Researcher: The target is a DUF4313 domain-containing protein from Candidatus Borkfalkia, possibly a single domain of it. Its site combines hydrophobic strand and loop residues with several charged side chains, and the binder is a nanobody.

Target sequence: MISVRFFLKEGYPVSCELKDGENVFFGGVTAQGEFFCEKGVPYPEMMLRALVNKCMDGRIPVLFARDEWGVDLARFGFEREGGKYACPRERLRLPHDCEKAP

Starting nanobody: EVQLVESGGGLVQPGGSLRLSCAASGVTGRILYMGWFRQAPGKGREFVATHSNFSNRGRTNYADSVKGRFTISRDNAGNSVYLQMNSLRAEDTAVYYCLFFIDLDPPYIEFRNYWGQGTQVTVSS

Structure prediction before any mutation:
């Protein structure tokens, strides 16, 4: 059973966990607007989709991520800037093919 | 430290014009995105007009509600941003905030959002 849930964590506007059987993986968005996740997350696009959805209605004006997700960030509206990616909140989107249930 | 100073807000009649200014000081880095957001009472803060320069590709973007009426611009140095607001309507009444998104110079290799304190725009007879 694979699930994602959100929780409150001090210093993090958005915090979530992805549970895959007995294994739990964490991710979130920092106060500065950086998307992050633990190494080895088995479904990084599922986690990324959940975080993007929260940020679309959030208060952080420009979001960013390192090139470590293993996901095509451009599909979510991010643009490459050096070794990183950035996306103004108004340009965030959820890709159509990622809307289907597993 | 980066500081943003906004000016140009005030009271104006419907159909009038107003020009907002935002000057950044203490910038040590490359400005990647700048612009204007607004917040009306009881609403969230929405984007109004922005200029981005990701990968040295300049783009200007406007909220649909202001297209054709508002114009964003910047000075040659890129440390100031302006919003020319024409044909103002009552629904444009809000606190207007400027925003800079900066790729900071070393020793910090990080992106950061900076907000101004806001300037009130009121469109009323």
């Amino acid at each position: 059973m694979i699930s994602v849930r959100f929780f409150l964590k001090e210093g993090y506007p958005v915090s979530c966990e992805l549970k895959d059987g007995e294994n739990v993986f964490f991710g979130g968005v920092t106060a500065q607007g950086e998307f992050f996740c633990e190494k080895g997350v088995p479904y990084p696009e599922m986690m990324l989709r959940a975080l993007v959805n929260k940020c679309m209605d959030g208060r952080i004006p420009v979001l960013f991520a390192r090139d470590e997700w293993g996901v095509d960030l451009a599909r979510f509206g991010f643009e490459r800037e050096g070794g990183k990616y950035a996306c103004p909140r108004e340009r965030l989107r959820l890709p159509h093919d990622c809307e289907k249930a597993p | 430290e980066v500081q943003l100073v906004e000016s140009g807000g005030g009271l104006v009649q419907p159909g009038g014009s107003l020009r907002l200014s935002c000057a950044a000081s203490g910038v040590t880095g490359r400005i990647l995105y700048m612009g204007w957001f607004r917040q009306a009472p009881g609403k969230g803060r929405e984007f109004v007009a922005t200029h981005s320069n990701f990968s040295n590709r300049g783009r200007t973007n406007y909220a649909d509600s202001v297209k054709g009426r508002f114009t964003i611009s910047r000075d040659n140095a890129g440390n100031s941003v302006y919003l020319q607001m024409n044909s103002l309507r009552a629904e444009d009444t809000a606190v207007y905030y400027c925003l800079f998104f900066i790729d900071l110079d070393p020793p910090y290799i990080e992106f950061r959002n900076y907000w101004g304190q806001g300037t009130q725009v009121t469109v009323s007879s």

Modeller: Every structure and outcome here comes from computational prediction, with no binding measurements behind it. Numbering runs sequentially along each chain, without an antibody scheme. Each candidate is one replacement in the template, meaning the best design so far.

Researcher: Binder Y33, in CDR1, rests against target V62 and P88 and hydrogen-bonds to E90. Is the Y33M candidate predicted to bind worse than the template?

Modeller: Yes, far worse, and it has no reliable bound arrangement. Methionine is hydrophobic but lacks the ring and hydroxyl, so it probably cannot serve both the nonpolar patch and the glutamate.

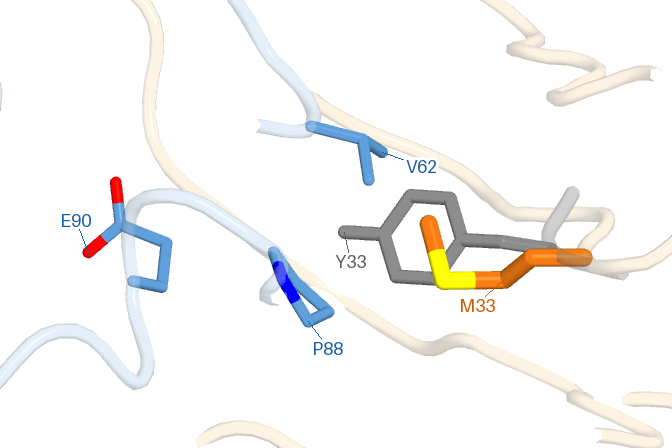
Y33M beside target V62, P88 and E90, with the old side chain gray, the new one orange and target residues blue. Dashes in these pictures mark polar contacts in a single prediction; a bond that most other predictions lack is treated as absent in the text.

Researcher: Binder R30, also in CDR1, forms a salt bridge with target E81. Does R30N push affinity up or down?

Modeller: Down, by prediction. N30 makes no lasting contact with the target, presumably because asparagine is too short and has no charge to attract E81.

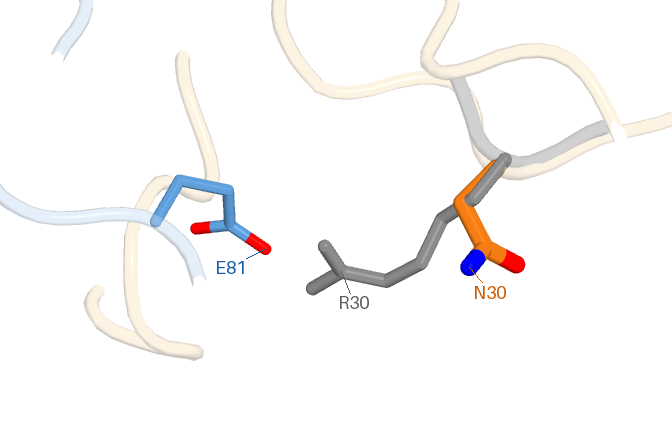
R30N with target E81.

Researcher: In CDR3, binder F111 lies against target F64, E81, K84 and A86. Could F111W boost binding?

Modeller: No, it is expected to reduce it. Tryptophan keeps those neighbours and adds target Y85, but binder F101 loses target A86, and binder D103 loses its salt bridge to target K84. The bigger ring may gain its contact by displacing nearby side chains.

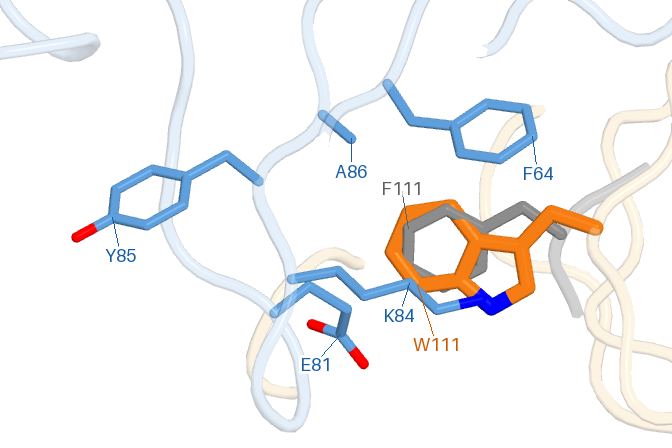
F111W among target F64, E81, K84, Y85 and A86.

Researcher: Binder F101, in CDR3, covers target V62, F64 and A86. Would F101P disrupt binding?

Modeller: Yes, predicted binding weakens. Proline still touches V62 and F64, but the nanobody shifts. Binder L32 moves from target E81 to F64 and A86, while binder Y33 leaves target V62 and trades its E90 hydrogen bond for one to E79. The interface seems to rearrange around the missing aromatic ring without making up for it.

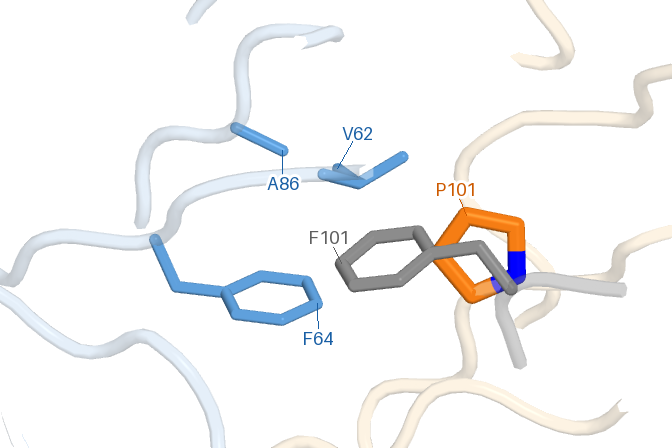
F101P with target V62, F64 and A86.

Researcher: R30G replaces the binder arginine that pairs with target E81. Good idea or bad idea for binding?

Modeller: Bad idea; modelled binding drops sharply, and no dependable placement emerges. Glycine removes the salt bridge and may also loosen CDR1, which could explain why it fares worse than asparagine.

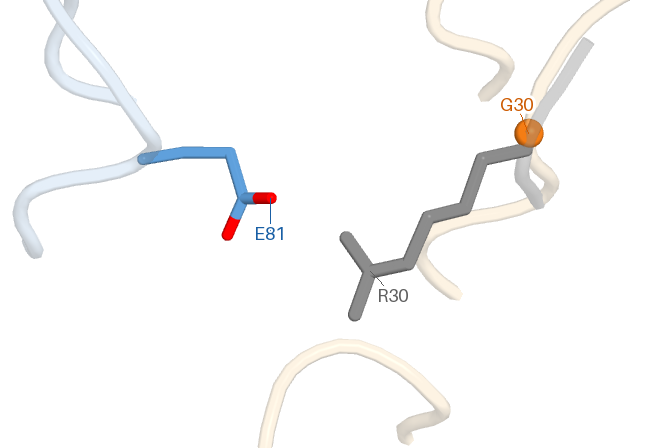
R30G laid onto the template's pose, with target E81.

Researcher: Binder R112, in CDR3, leans on target Q32 and hydrogen-bonds to it. Is R112P a gain or a loss?

Modeller: A large predicted loss, with no trustworthy complex to inspect. Proline cannot reproduce arginine's polar reach, and its constrained backbone may distort this part of the loop.

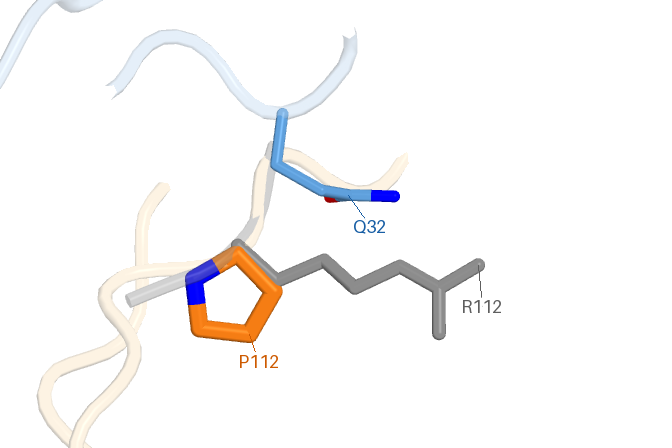
R112P with target Q32.

Researcher: Binder R57, in CDR2, makes a salt bridge with target E79. Is R57Y worse at binding than the template?

Modeller: Yes, much worse in the prediction, and its position on the target is uncertain. Tyrosine can donate a hydrogen bond, but this acidic spot probably needs the positive charge.

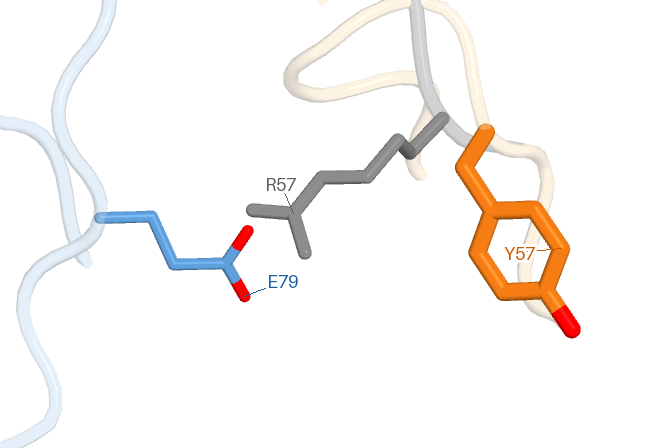
R57Y with target E79.

Researcher: F101A replaces the binder ring lying on target V62, F64 and A86. Does affinity go up or down?

Modeller: Computed affinity goes far down, with no convincing binding mode. A methyl group probably leaves that hydrophobic surface poorly covered, whereas proline retains some coverage.

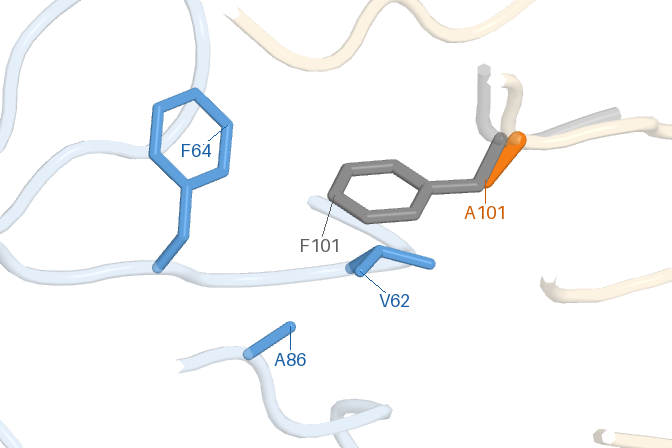
F101A with target V62, F64 and A86.

Researcher: Binder L32, in CDR1, sits against target E81. Could L32D strengthen binding?

Modeller: No, it is predicted to weaken it greatly, and the nanobody cannot be placed reliably. Aspartate would put a negative charge beside the glutamate, so repulsion is a likely cause.

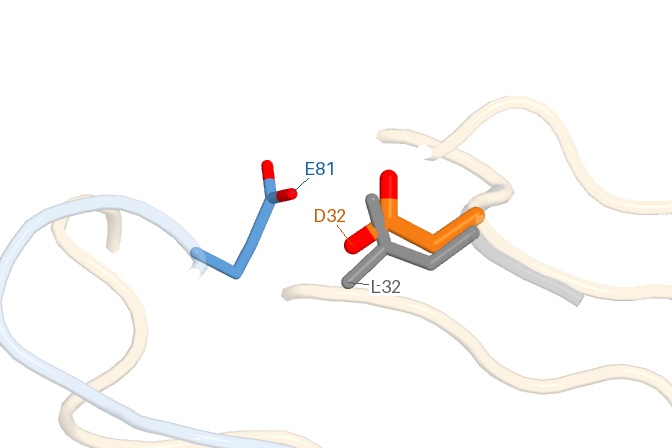
L32D laid onto the template's pose, with target E81.

Researcher: The template is still the starting nanobody. Its F54, in CDR2, touches target E79, A86 and P88. Would F54I disrupt binding?

Modeller: No, it enhances predicted binding, and this candidate becomes the template. Isoleucine keeps A86 and P88 and no longer touches E79. A compact, branched side chain may fit that nonpolar patch without crowding the acid. The gain comes even though binder D103 loses its salt bridge to target K84.

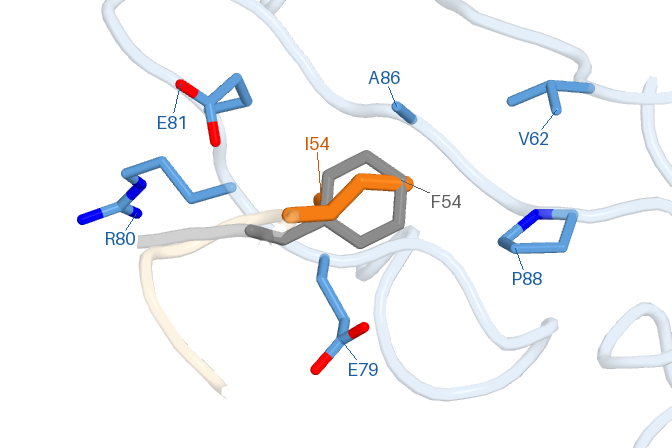
F54I among target V62, E79, R80, E81, A86 and P88.

Researcher: In this template, binder N113 in CDR3 hydrogen-bonds to the backbone of target Q32 and V62 and rests on P61. N113W: good idea or bad idea?

Modeller: Bad idea; expected binding drops, so the template stays. Tryptophan retains the P61 contact and Q32 bond but loses the V62 bond. Its bulky ring, with a lone donor, probably cannot satisfy both backbone sites.

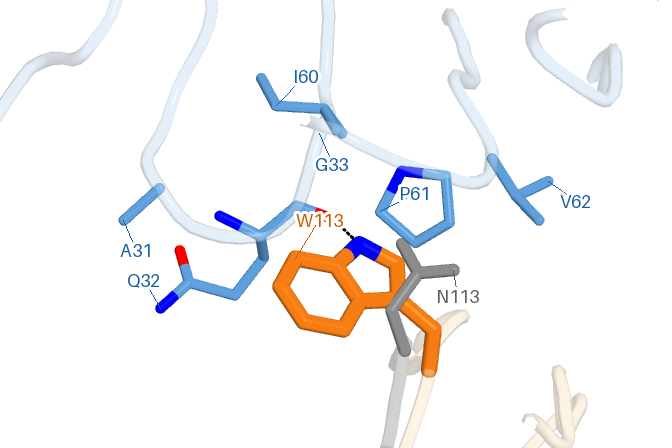
N113W with target A31, Q32, G33, I60, P61 and V62.

Researcher: L32R replaces the binder leucine that lies against target E81. Is that a gain or a loss?

Modeller: A loss, as modelled. R32 touches E81 and forms a salt bridge with it, but binder R30 loses its own. The arginines seem to compete for one partner, so the leucine is given up without a net gain in charge pairing.

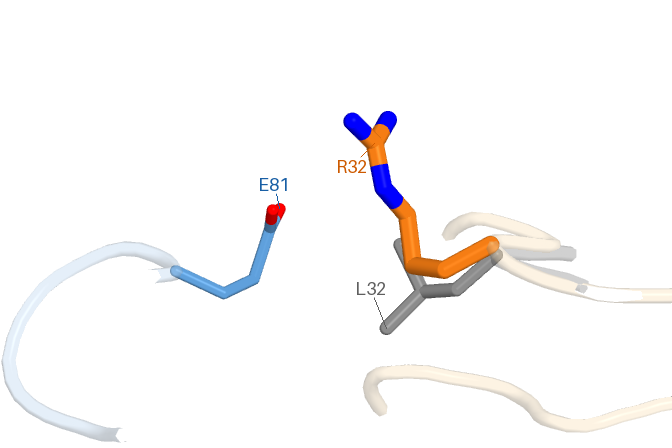
L32R with target E81.

Researcher: Binder S55, in CDR2, hydrogen-bonds to the backbone of target R80, while its own backbone bonds to target E81. Is S55G worse at binding than the template?

Modeller: No, they are predicted to be comparable, and the template keeps serine. Glycine loses the R80 bond but preserves the backbone bond to E81, suggesting that the hydroxyl adds little.

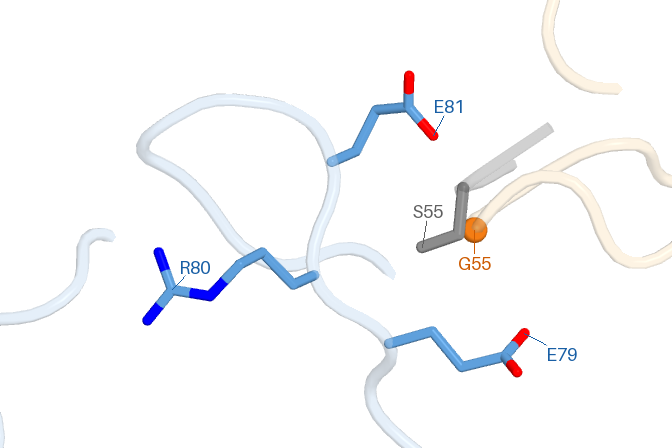
S55G with target E79, R80 and E81.

Researcher: F101Y adds a hydroxyl to the binder ring that contacts target V62, F64 and A86. Does it push affinity up or down?

Modeller: Steeply down in the prediction, leaving no credible docked structure. The hydroxyl may clash or be buried without a partner. Taken with proline and alanine, this suggests a snug, nonpolar space suited to phenylalanine.

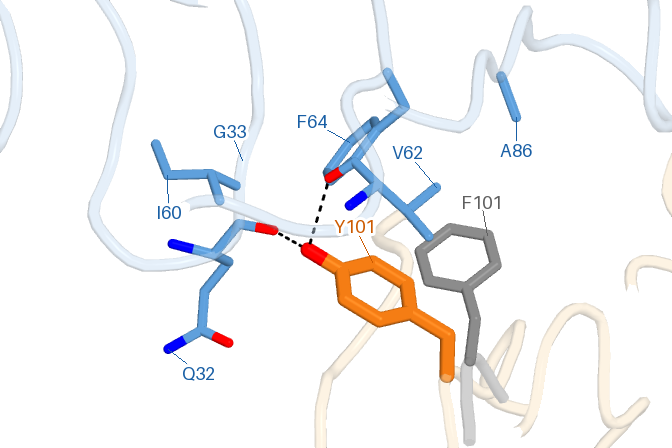
F101Y among target Q32, G33, I60, V62, F64 and A86.

Researcher: Binder I109, in CDR3, hydrogen-bonds through its backbone to target K84. Could I109P boost binding?

Modeller: Yes, it is expected to, and I109P joins F54I in the template. Proline only grazes K84, so the contacts do not explain the gain. It might stiffen the loop in a favorable shape.

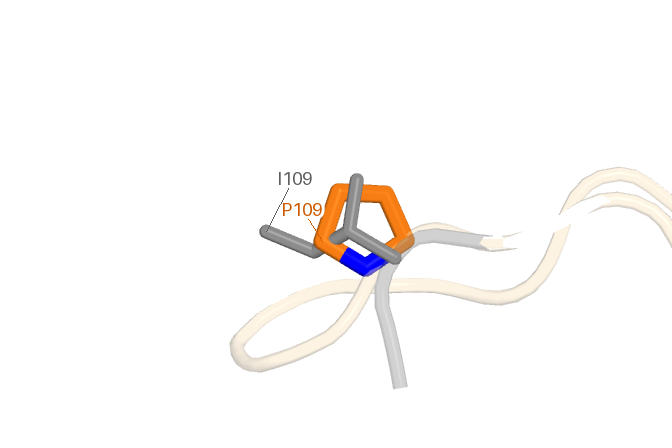
I109P, with no target residue close enough to be drawn.

Researcher: N113H replaces the binder asparagine that touches target P61 and bonds to the backbone of Q32 and V62. Would it disrupt binding?

Modeller: No, modelled binding improves, and the replacement is kept. Histidine preserves those interactions, adds packing against V62, and bonds to Q32 through its own backbone too. Elsewhere, binder S55 gains contact with target E79 and binder R59 with target R91, while binder F101 and F111 lose target A86. Unlike tryptophan, this smaller polar ring seems to add surface without sacrificing hydrogen bonds.

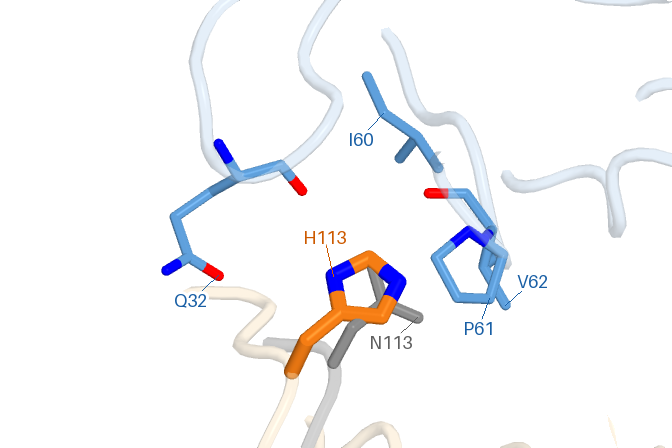
N113H with target Q32, I60, P61 and V62.

Researcher: Which design comes out best overall?

Modeller: F54I+I109P+N113H, which is predicted to bind far better than the starting nanobody and has a confidently modelled interface.

Final sequence: EVQLVESGGGLVQPGGSLRLSCAASGVTGRILYMGWFRQAPGKGREFVATHSNISNRGRTNYADSVKGRFTISRDNAGNSVYLQMNSLRAEDTAVYYCLFFIDLDPPYPEFRHYWGQGTQVTVSS

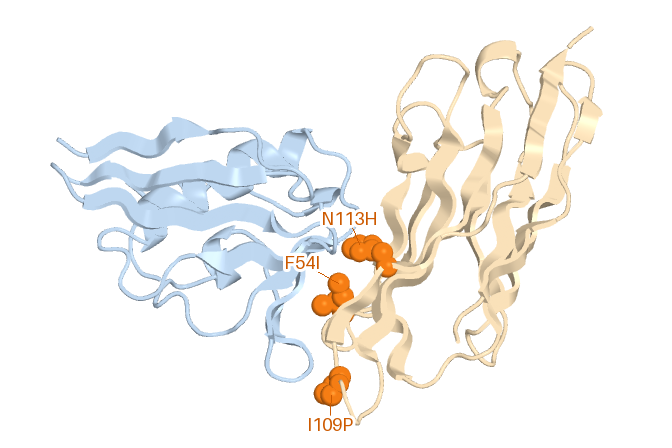
The whole final complex, with the target pale blue, the binder pale orange and the side chains of F54I+I109P+N113H as orange spheres.

Researcher: What does this target want from a binder?

Modeller: The predictions favor closely fitted hydrophobic cover over target V62, F64, A86 and P88. On the binder, that means phenylalanine at 101 and 111, isoleucine at 54, and tyrosine at 33, which also bonds to target E90. Binder F37, L99 and W115 surround target P61, though no candidate tests them.

Around that core, they favor binder arginines at 30 and 57 to pair with target E81 and E79, with leucine kept at 32. In CDR3, they favor proline at 109, arginine at 112 against target Q32, and histidine at 113 to engage the target backbone. Binder position 55 tolerates glycine.

They disfavor shrinking or hydroxylating binder F101, tryptophan at 111 or 113, either charge at 32, and giving up Y33 or the salt bridges of R30 and R57. Proline depends on location: it is predicted to help at 109, on the fringe of the interface, and to hurt at 101 and 112, where it replaces a side chain that engages the target.